The target was a RidA family protein from Mesorhizobium: MAKIERFEKNERLSRIVVHNGTVYLSGLTADDKNTDTADQTQQILEKADALLRSVGADRSKLLLAQIWLRDVEDFDAMNKAWVKWLDGAEPPARATVGATFALPEIRVEIQFTAAI

The starting design was a 73-residue minibinder: RDPVRAEYRAEVGGRSARVLFVRMYDYVLVSMFLDGEFRGPFTVPIPKNGELPPEEEEAALEEALEFLREEAQ

The site centred on the target helix carrying A50, L51, R53, S54 and V55, and extended to nearby strands and loops. The binder met it mainly with three strands. On strand 2, V22 lay against target A50 and S54, and M24 against target A50 and L51. On strand 3, Y27 hydrogen-bonded to target R15, L29 rested on target S54, S31 hydrogen-bonded to that serine's backbone, and F33 covered target V55 and G56. On strand 4, F38 met target F7, V18 and V55, and P41 also touched target F7. From the binder's loops, D2 formed a salt bridge with target R53, while P3, V4 and Y25 contacted target A50, R53 and D31, respectively.

All structures and binding effects described here were computed, and none was measured. In each round, a script made one or more swaps in the incumbent, the best design up to that point.

Round 1 tried F33S, and the variant was predicted to perform far worse against the target than the incumbent. The phenylalanine on strand 3 had covered target V55 and G56, at the end of the helix. With serine, no reliable pose emerged, so there were no new contacts to inspect. A small polar side chain probably could not replace a broad ring on that nonpolar surface, and F33 stayed.

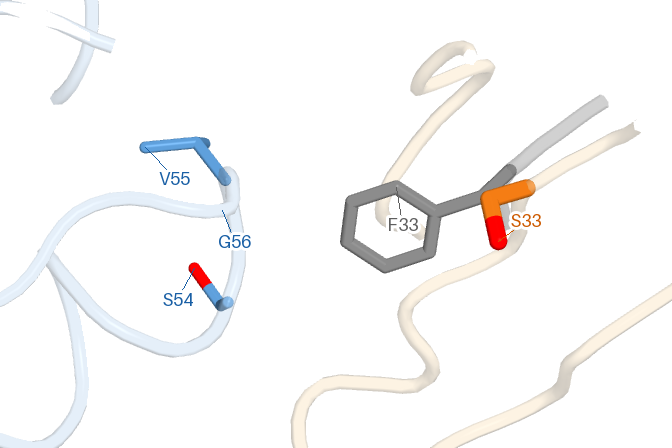
F33S is shown with the old side chain in gray, the new one in orange, and target S54, V55 and G56 in blue. Throughout, dashed lines are the polar contacts of just the one model drawn; the text goes by what most predictions agree on, which may be fewer bonds.

In round 2, the computed effect of P41L was stronger binding. Like the proline before it, the leucine on strand 4 rested on target F7. Elsewhere, binder Y27 gained packing and a hydrogen bond with target E8, binder P3 reached target R53, and binder M24 lost target A50. Leucine may have fitted the aromatic ring better, or suited the strand better, since proline restricts the backbone and lacks an amide hydrogen. The variant became the incumbent.

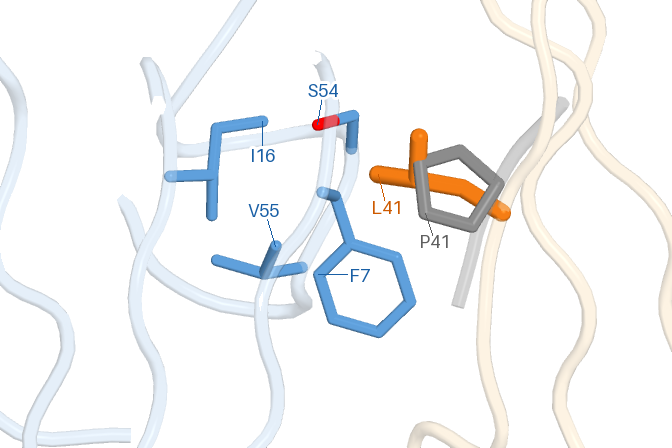
P41L is shown with target F7, I16, S54 and V55.

In terms of predicted binding, M24Q in round 3 was a large step backward. The incumbent's methionine on strand 2 lay against target K47 and L51, whereas glutamine only grazed those residues and A50. Binder P3 also lost target R53. Methionine and glutamine are similar in length, which suggested that the trouble was a polar amide facing a largely hydrocarbon surface. The swap was dropped.

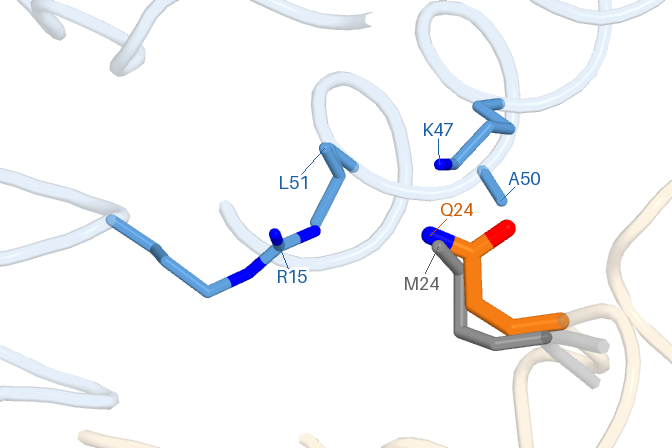
M24Q is shown with target R15, K47, A50 and L51.

Round 4 introduced G40S, and in silico its affinity was on par with the incumbent's. Both glycine and serine at this strand 4 position merely brushed target F7, so there seemed little to gain or lose. Binder P3 came away from target R53 at no evident cost. The incumbent was unchanged.

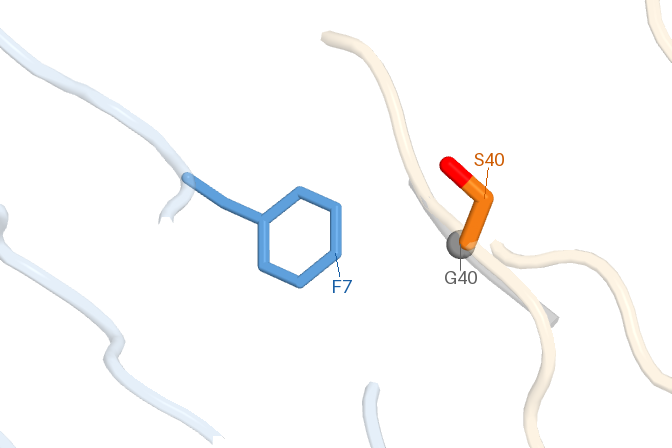
G40S is shown beside target F7.

When placed in the incumbent in round 5, F38M was predicted to be highly unfavorable to binding. The phenylalanine on strand 4 had pressed against target F7, S54 and V55, and methionine kept F7 and V55 but lost S54. Hydrophobic character alone was apparently insufficient, perhaps because a rigid, flat ring fills the space beside another aromatic better than a flexible chain does. Binder F38 was retained.

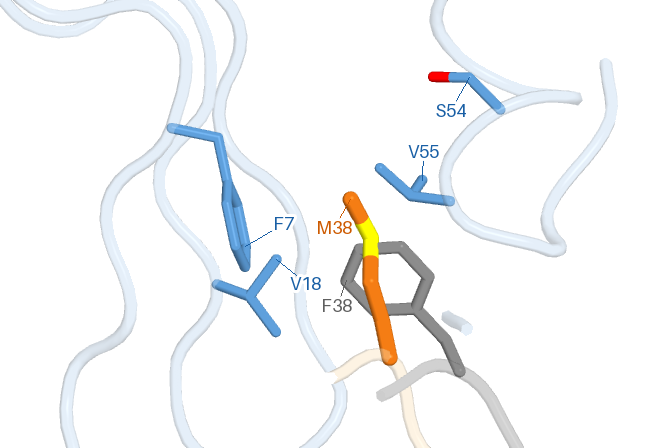
F38M is shown with target F7, V18, S54 and V55.

The F33Q variant of round 6 performed worse than the incumbent in the predictions. Glutamine gave up the ring's packing on target V55 and only skimmed target G56. The penalty was smaller than with serine, possibly because the longer side chain still reached the end of the helix, but the swap was discarded.

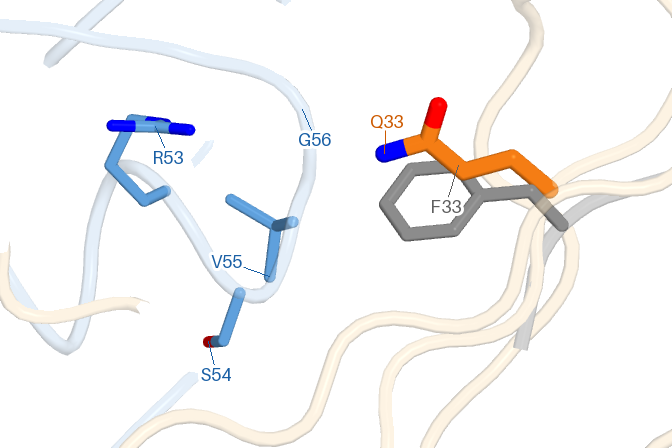
F33Q is shown with target R53, S54, V55 and G56.

In round 7, the expected effect of F33I was much weaker binding. Isoleucine held no lasting contact with the target, where phenylalanine had covered V55 and G56. Although hydrophobic, it fared worse than polar glutamine. Together, the three swaps suggested that reach and shape mattered here, with serine and the shorter, beta-branched isoleucine both falling short of the surface. Binder F33 stayed again.

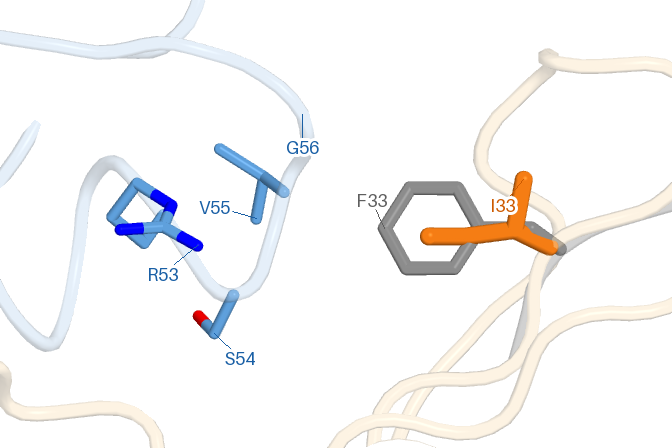
F33I is shown with target R53, S54, V55 and G56.

For modelled binding, F38L in round 8 was a major step back from the incumbent. Like methionine, leucine touched target F7 and V55 but not S54. In addition, binder Y27 lost its hydrogen bond and packing with target E8, and binder T43 lost its contact with the same glutamate. The failure of a second nonpolar substitute strengthened the inference that this position needed the ring, and the swap was rejected.

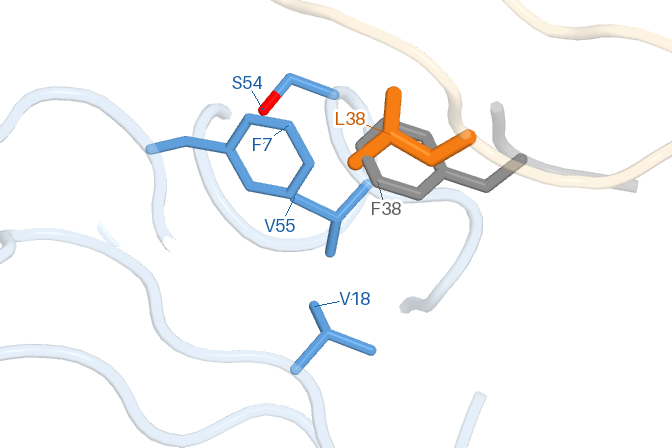
F38L is shown with target F7, V18, S54 and V55.

Round 9 combined M24V/Y25L/L29E, and computed affinity declined relative to the incumbent. On strand 2, V24 kept target L51 but lost K47, while in the loop L25 rested on target D31 as tyrosine had. On strand 3, E29 kept the leucine's contact with target S54 and added a hydrogen bond to it, but also brought its negative charge against target E8. Binder Y27 gained a hydrogen bond to target R15. Charge repulsion or reduced packing might have outweighed the new bonds, though no swap was isolated. None of the three was kept.

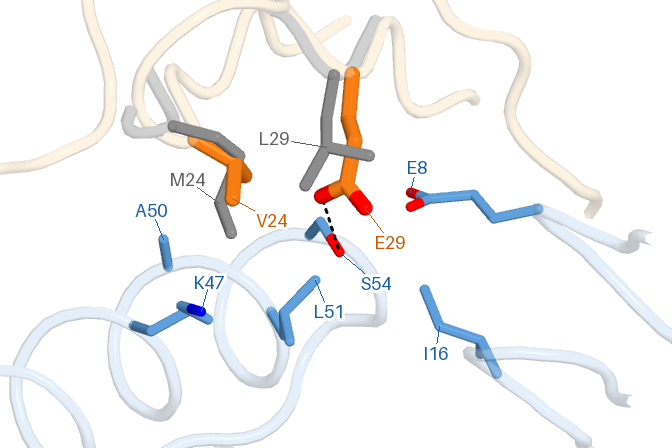
L29E and M24V are shown with target E8, I16, K47, A50, L51 and S54.

In round 10, V4S appeared from the modelling to be unfavorable to binding. The valine, in the binder's N-terminal loop, had only brushed target R53 in the incumbent, and serine made no persistent contact. Its neighbor P3, however, lost both target A50 and R53. Valine may therefore have helped indirectly, by holding the loop against the helix, and it was retained.

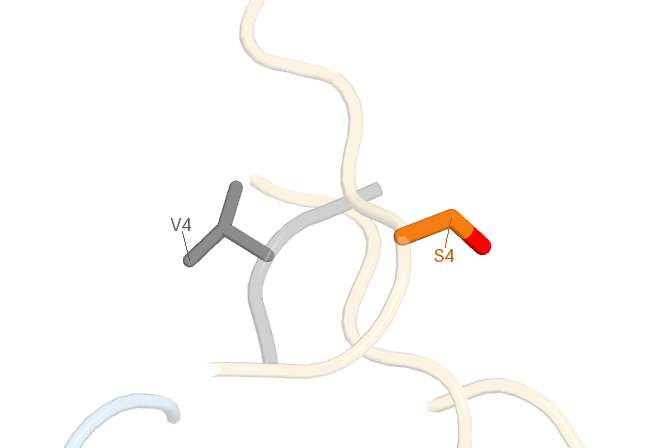
V4S is shown with the old binder laid onto the new pose and no target residue near enough to draw.

Round 11 tested Y27L, which was predicted to perform on par with the incumbent. This strand 3 position lost the tyrosine's hydrogen bond and packing with target E8, and leucine only grazed target R15. Meanwhile, binder M24 gained target A50, and binder L41 gained target E8 and I16. Those gains may have offset the loss, or the tyrosine may have contributed little. The incumbent stood.

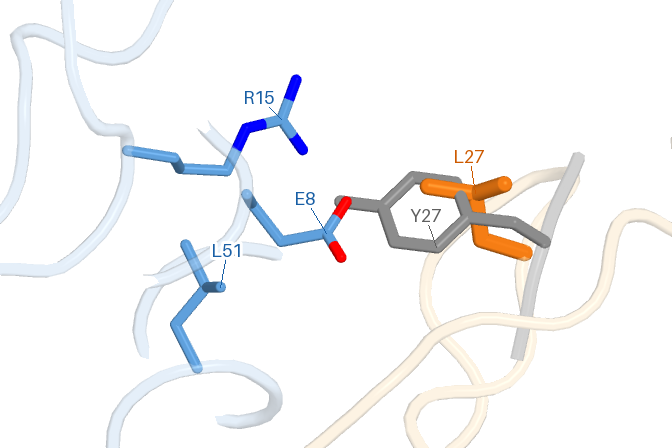
Y27L is shown with target E8, R15 and L51.

The predicted effect of Y27R in round 12 was tighter binding. Arginine still lay against target E8 and replaced the tyrosine's hydrogen bond with a salt bridge. It also sat near the positive charge of target R15, and binder P3 lost target R53. Since neutral leucine had made no difference, pairing with the glutamate was the likely benefit, apparently outweighing any repulsion. Y27R joined P41L in the new incumbent.

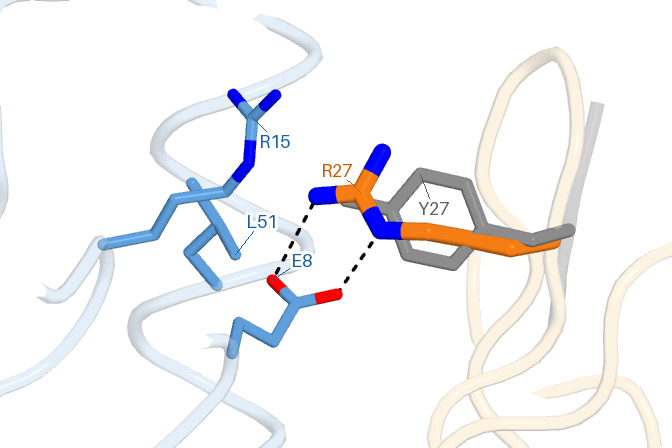
Y27R is shown with target E8, R15 and L51.

Round 13 brought Y25R/G40S/K48P, which in terms of computed binding was an improvement over the incumbent. In the binder's loop, R25 preserved the tyrosine's packing on target D31 and added a salt bridge. Binder S40 only skimmed target F7, as glycine had, and binder loop position 48 had no stable target contact as either lysine or proline. Binder M24 regained target A50. The salt bridge was the most visible explanation, and G40S alone had been neutral earlier, but proline could also have stiffened its loop, so the credit could not be assigned. All three swaps were carried forward.

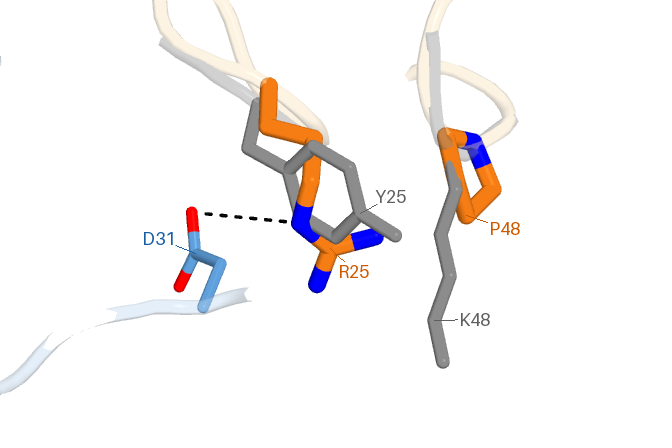
Y25R and K48P are shown with target D31.

Placed in that incumbent in round 14, R25V/S31L/F38L was computed to be very unfavorable to binding. Binder R25 had paired with target D31, binder S31 had hydrogen-bonded to the backbone of target S54, and binder F38 had rested on target F7 and V55. The variant could not be placed on the target with confidence. F38L had already been costly alone and might have been enough, although valine and leucine also could not supply the charge and hydroxyl they replaced. The set was discarded.

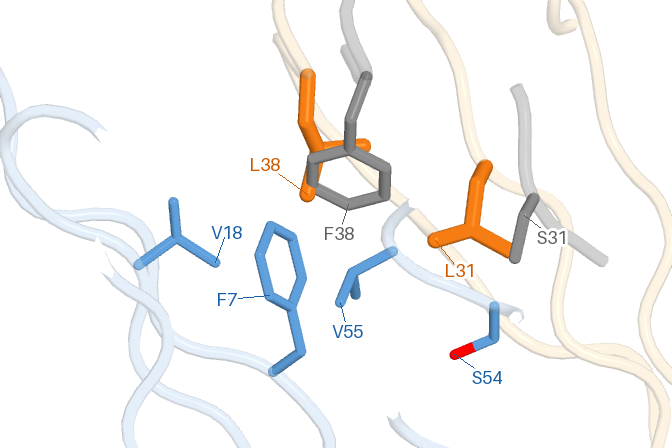
F38L and S31L are shown with target F7, V18, S54 and V55.

In round 15, the L29Y variant was predicted to do worse against the target than the incumbent. Tyrosine on strand 3 kept the leucine's contacts with target E8 and S54 and added target L51. Binder R1 gained a salt bridge with target E46 and binder T43 touched target E8, but binder R27 no longer packed against that glutamate. The contacts did not clearly explain the decline, though the larger ring may have crowded the arginine. Binder L29 stayed.

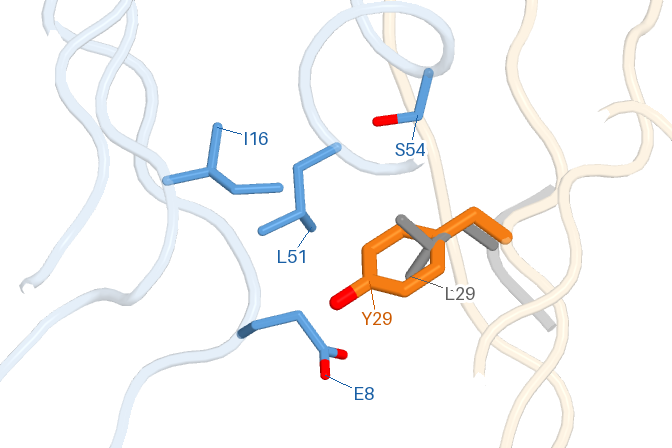
L29Y is shown with target E8, I16, L51 and S54.

The modelled effect of F38E in round 16 was far weaker binding. Phenylalanine had lain against target F7 and V55, while the glutamate variant yielded no trustworthy pose. Beyond removing the ring, the swap would presumably have buried a charge on a nonpolar patch, with nothing to replace the water stripped from it. It was not kept.

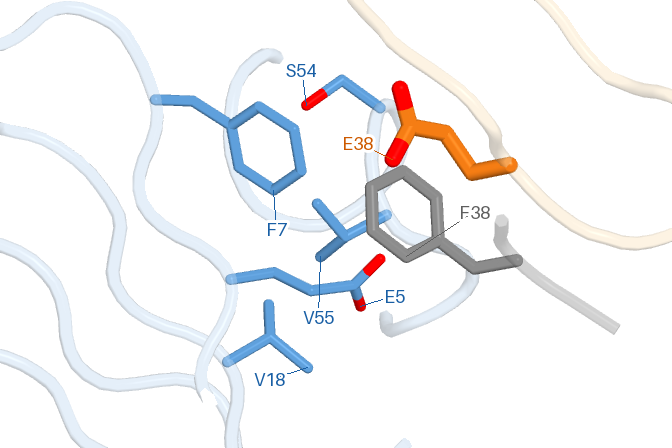
F38E is shown with target E5, F7, V18, S54 and V55.

In round 17, R39E was neither a gain nor a loss in predicted binding. Both arginine and glutamate at this strand 4 position made only glancing contact with target E5. Indifference to a charge reversal suggested that the two residues were too loosely associated for charge to matter much. The incumbent kept R39.

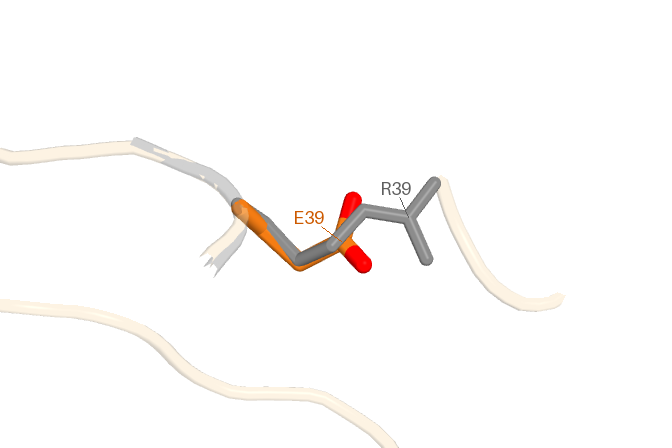
R39E is shown with no target residue close enough to draw.

The best design overall was the incumbent from round 13, carrying Y25R/Y27R/G40S/P41L/K48P: RDPVRAEYRAEVGGRSARVLFVRMRDRVLVSMFLDGEFRSLFTVPIPPNGELPPEEEEAALEEALEFLREEAQ

It was predicted to bind far better than the starting design, and its interface was modelled with confidence.

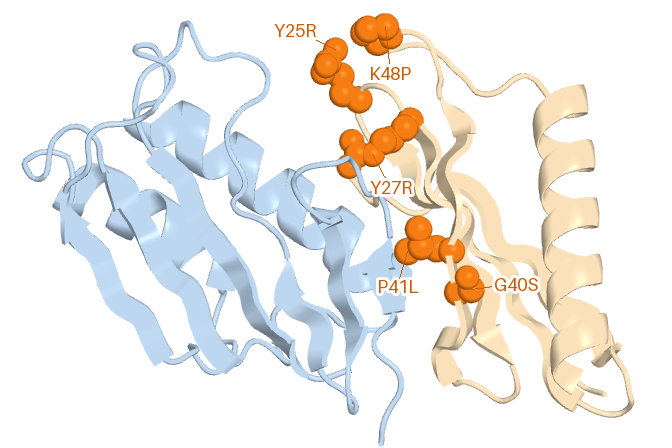
The final complex is shown with the target in pale blue, the binder in pale orange, and side chains that differ from the start as orange spheres.

Against this target, the predictions favored a nonpolar core with positive charges at its edge. The core relied on binder F33 over target V55 and G56, binder F38 against target F7 and V55, and the long, nonpolar binder M24 along target K47, A50 and L51. Leucine was preferred to proline at binder position 41, beside target F7, and to tyrosine at binder position 29, beside target E8 and S54. At the edge, the predictions favored binder R27 paired with target E8 and, less certainly because it arrived with other swaps, binder R25 paired with target D31. The best design also kept the salt bridge from binder D2 to target R53 and the hydrogen bond from binder S31 to the backbone of target S54, though neither was tested alone.

Binder positions 39 and 40 tolerated the swaps tried there. The predictions argued against replacing either phenylalanine, even with the hydrophobic alternatives tried, against polar side chains at binder positions 4 and 24, and against extra bulk at binder position 29, where a negative charge close to target E8 was also suspect.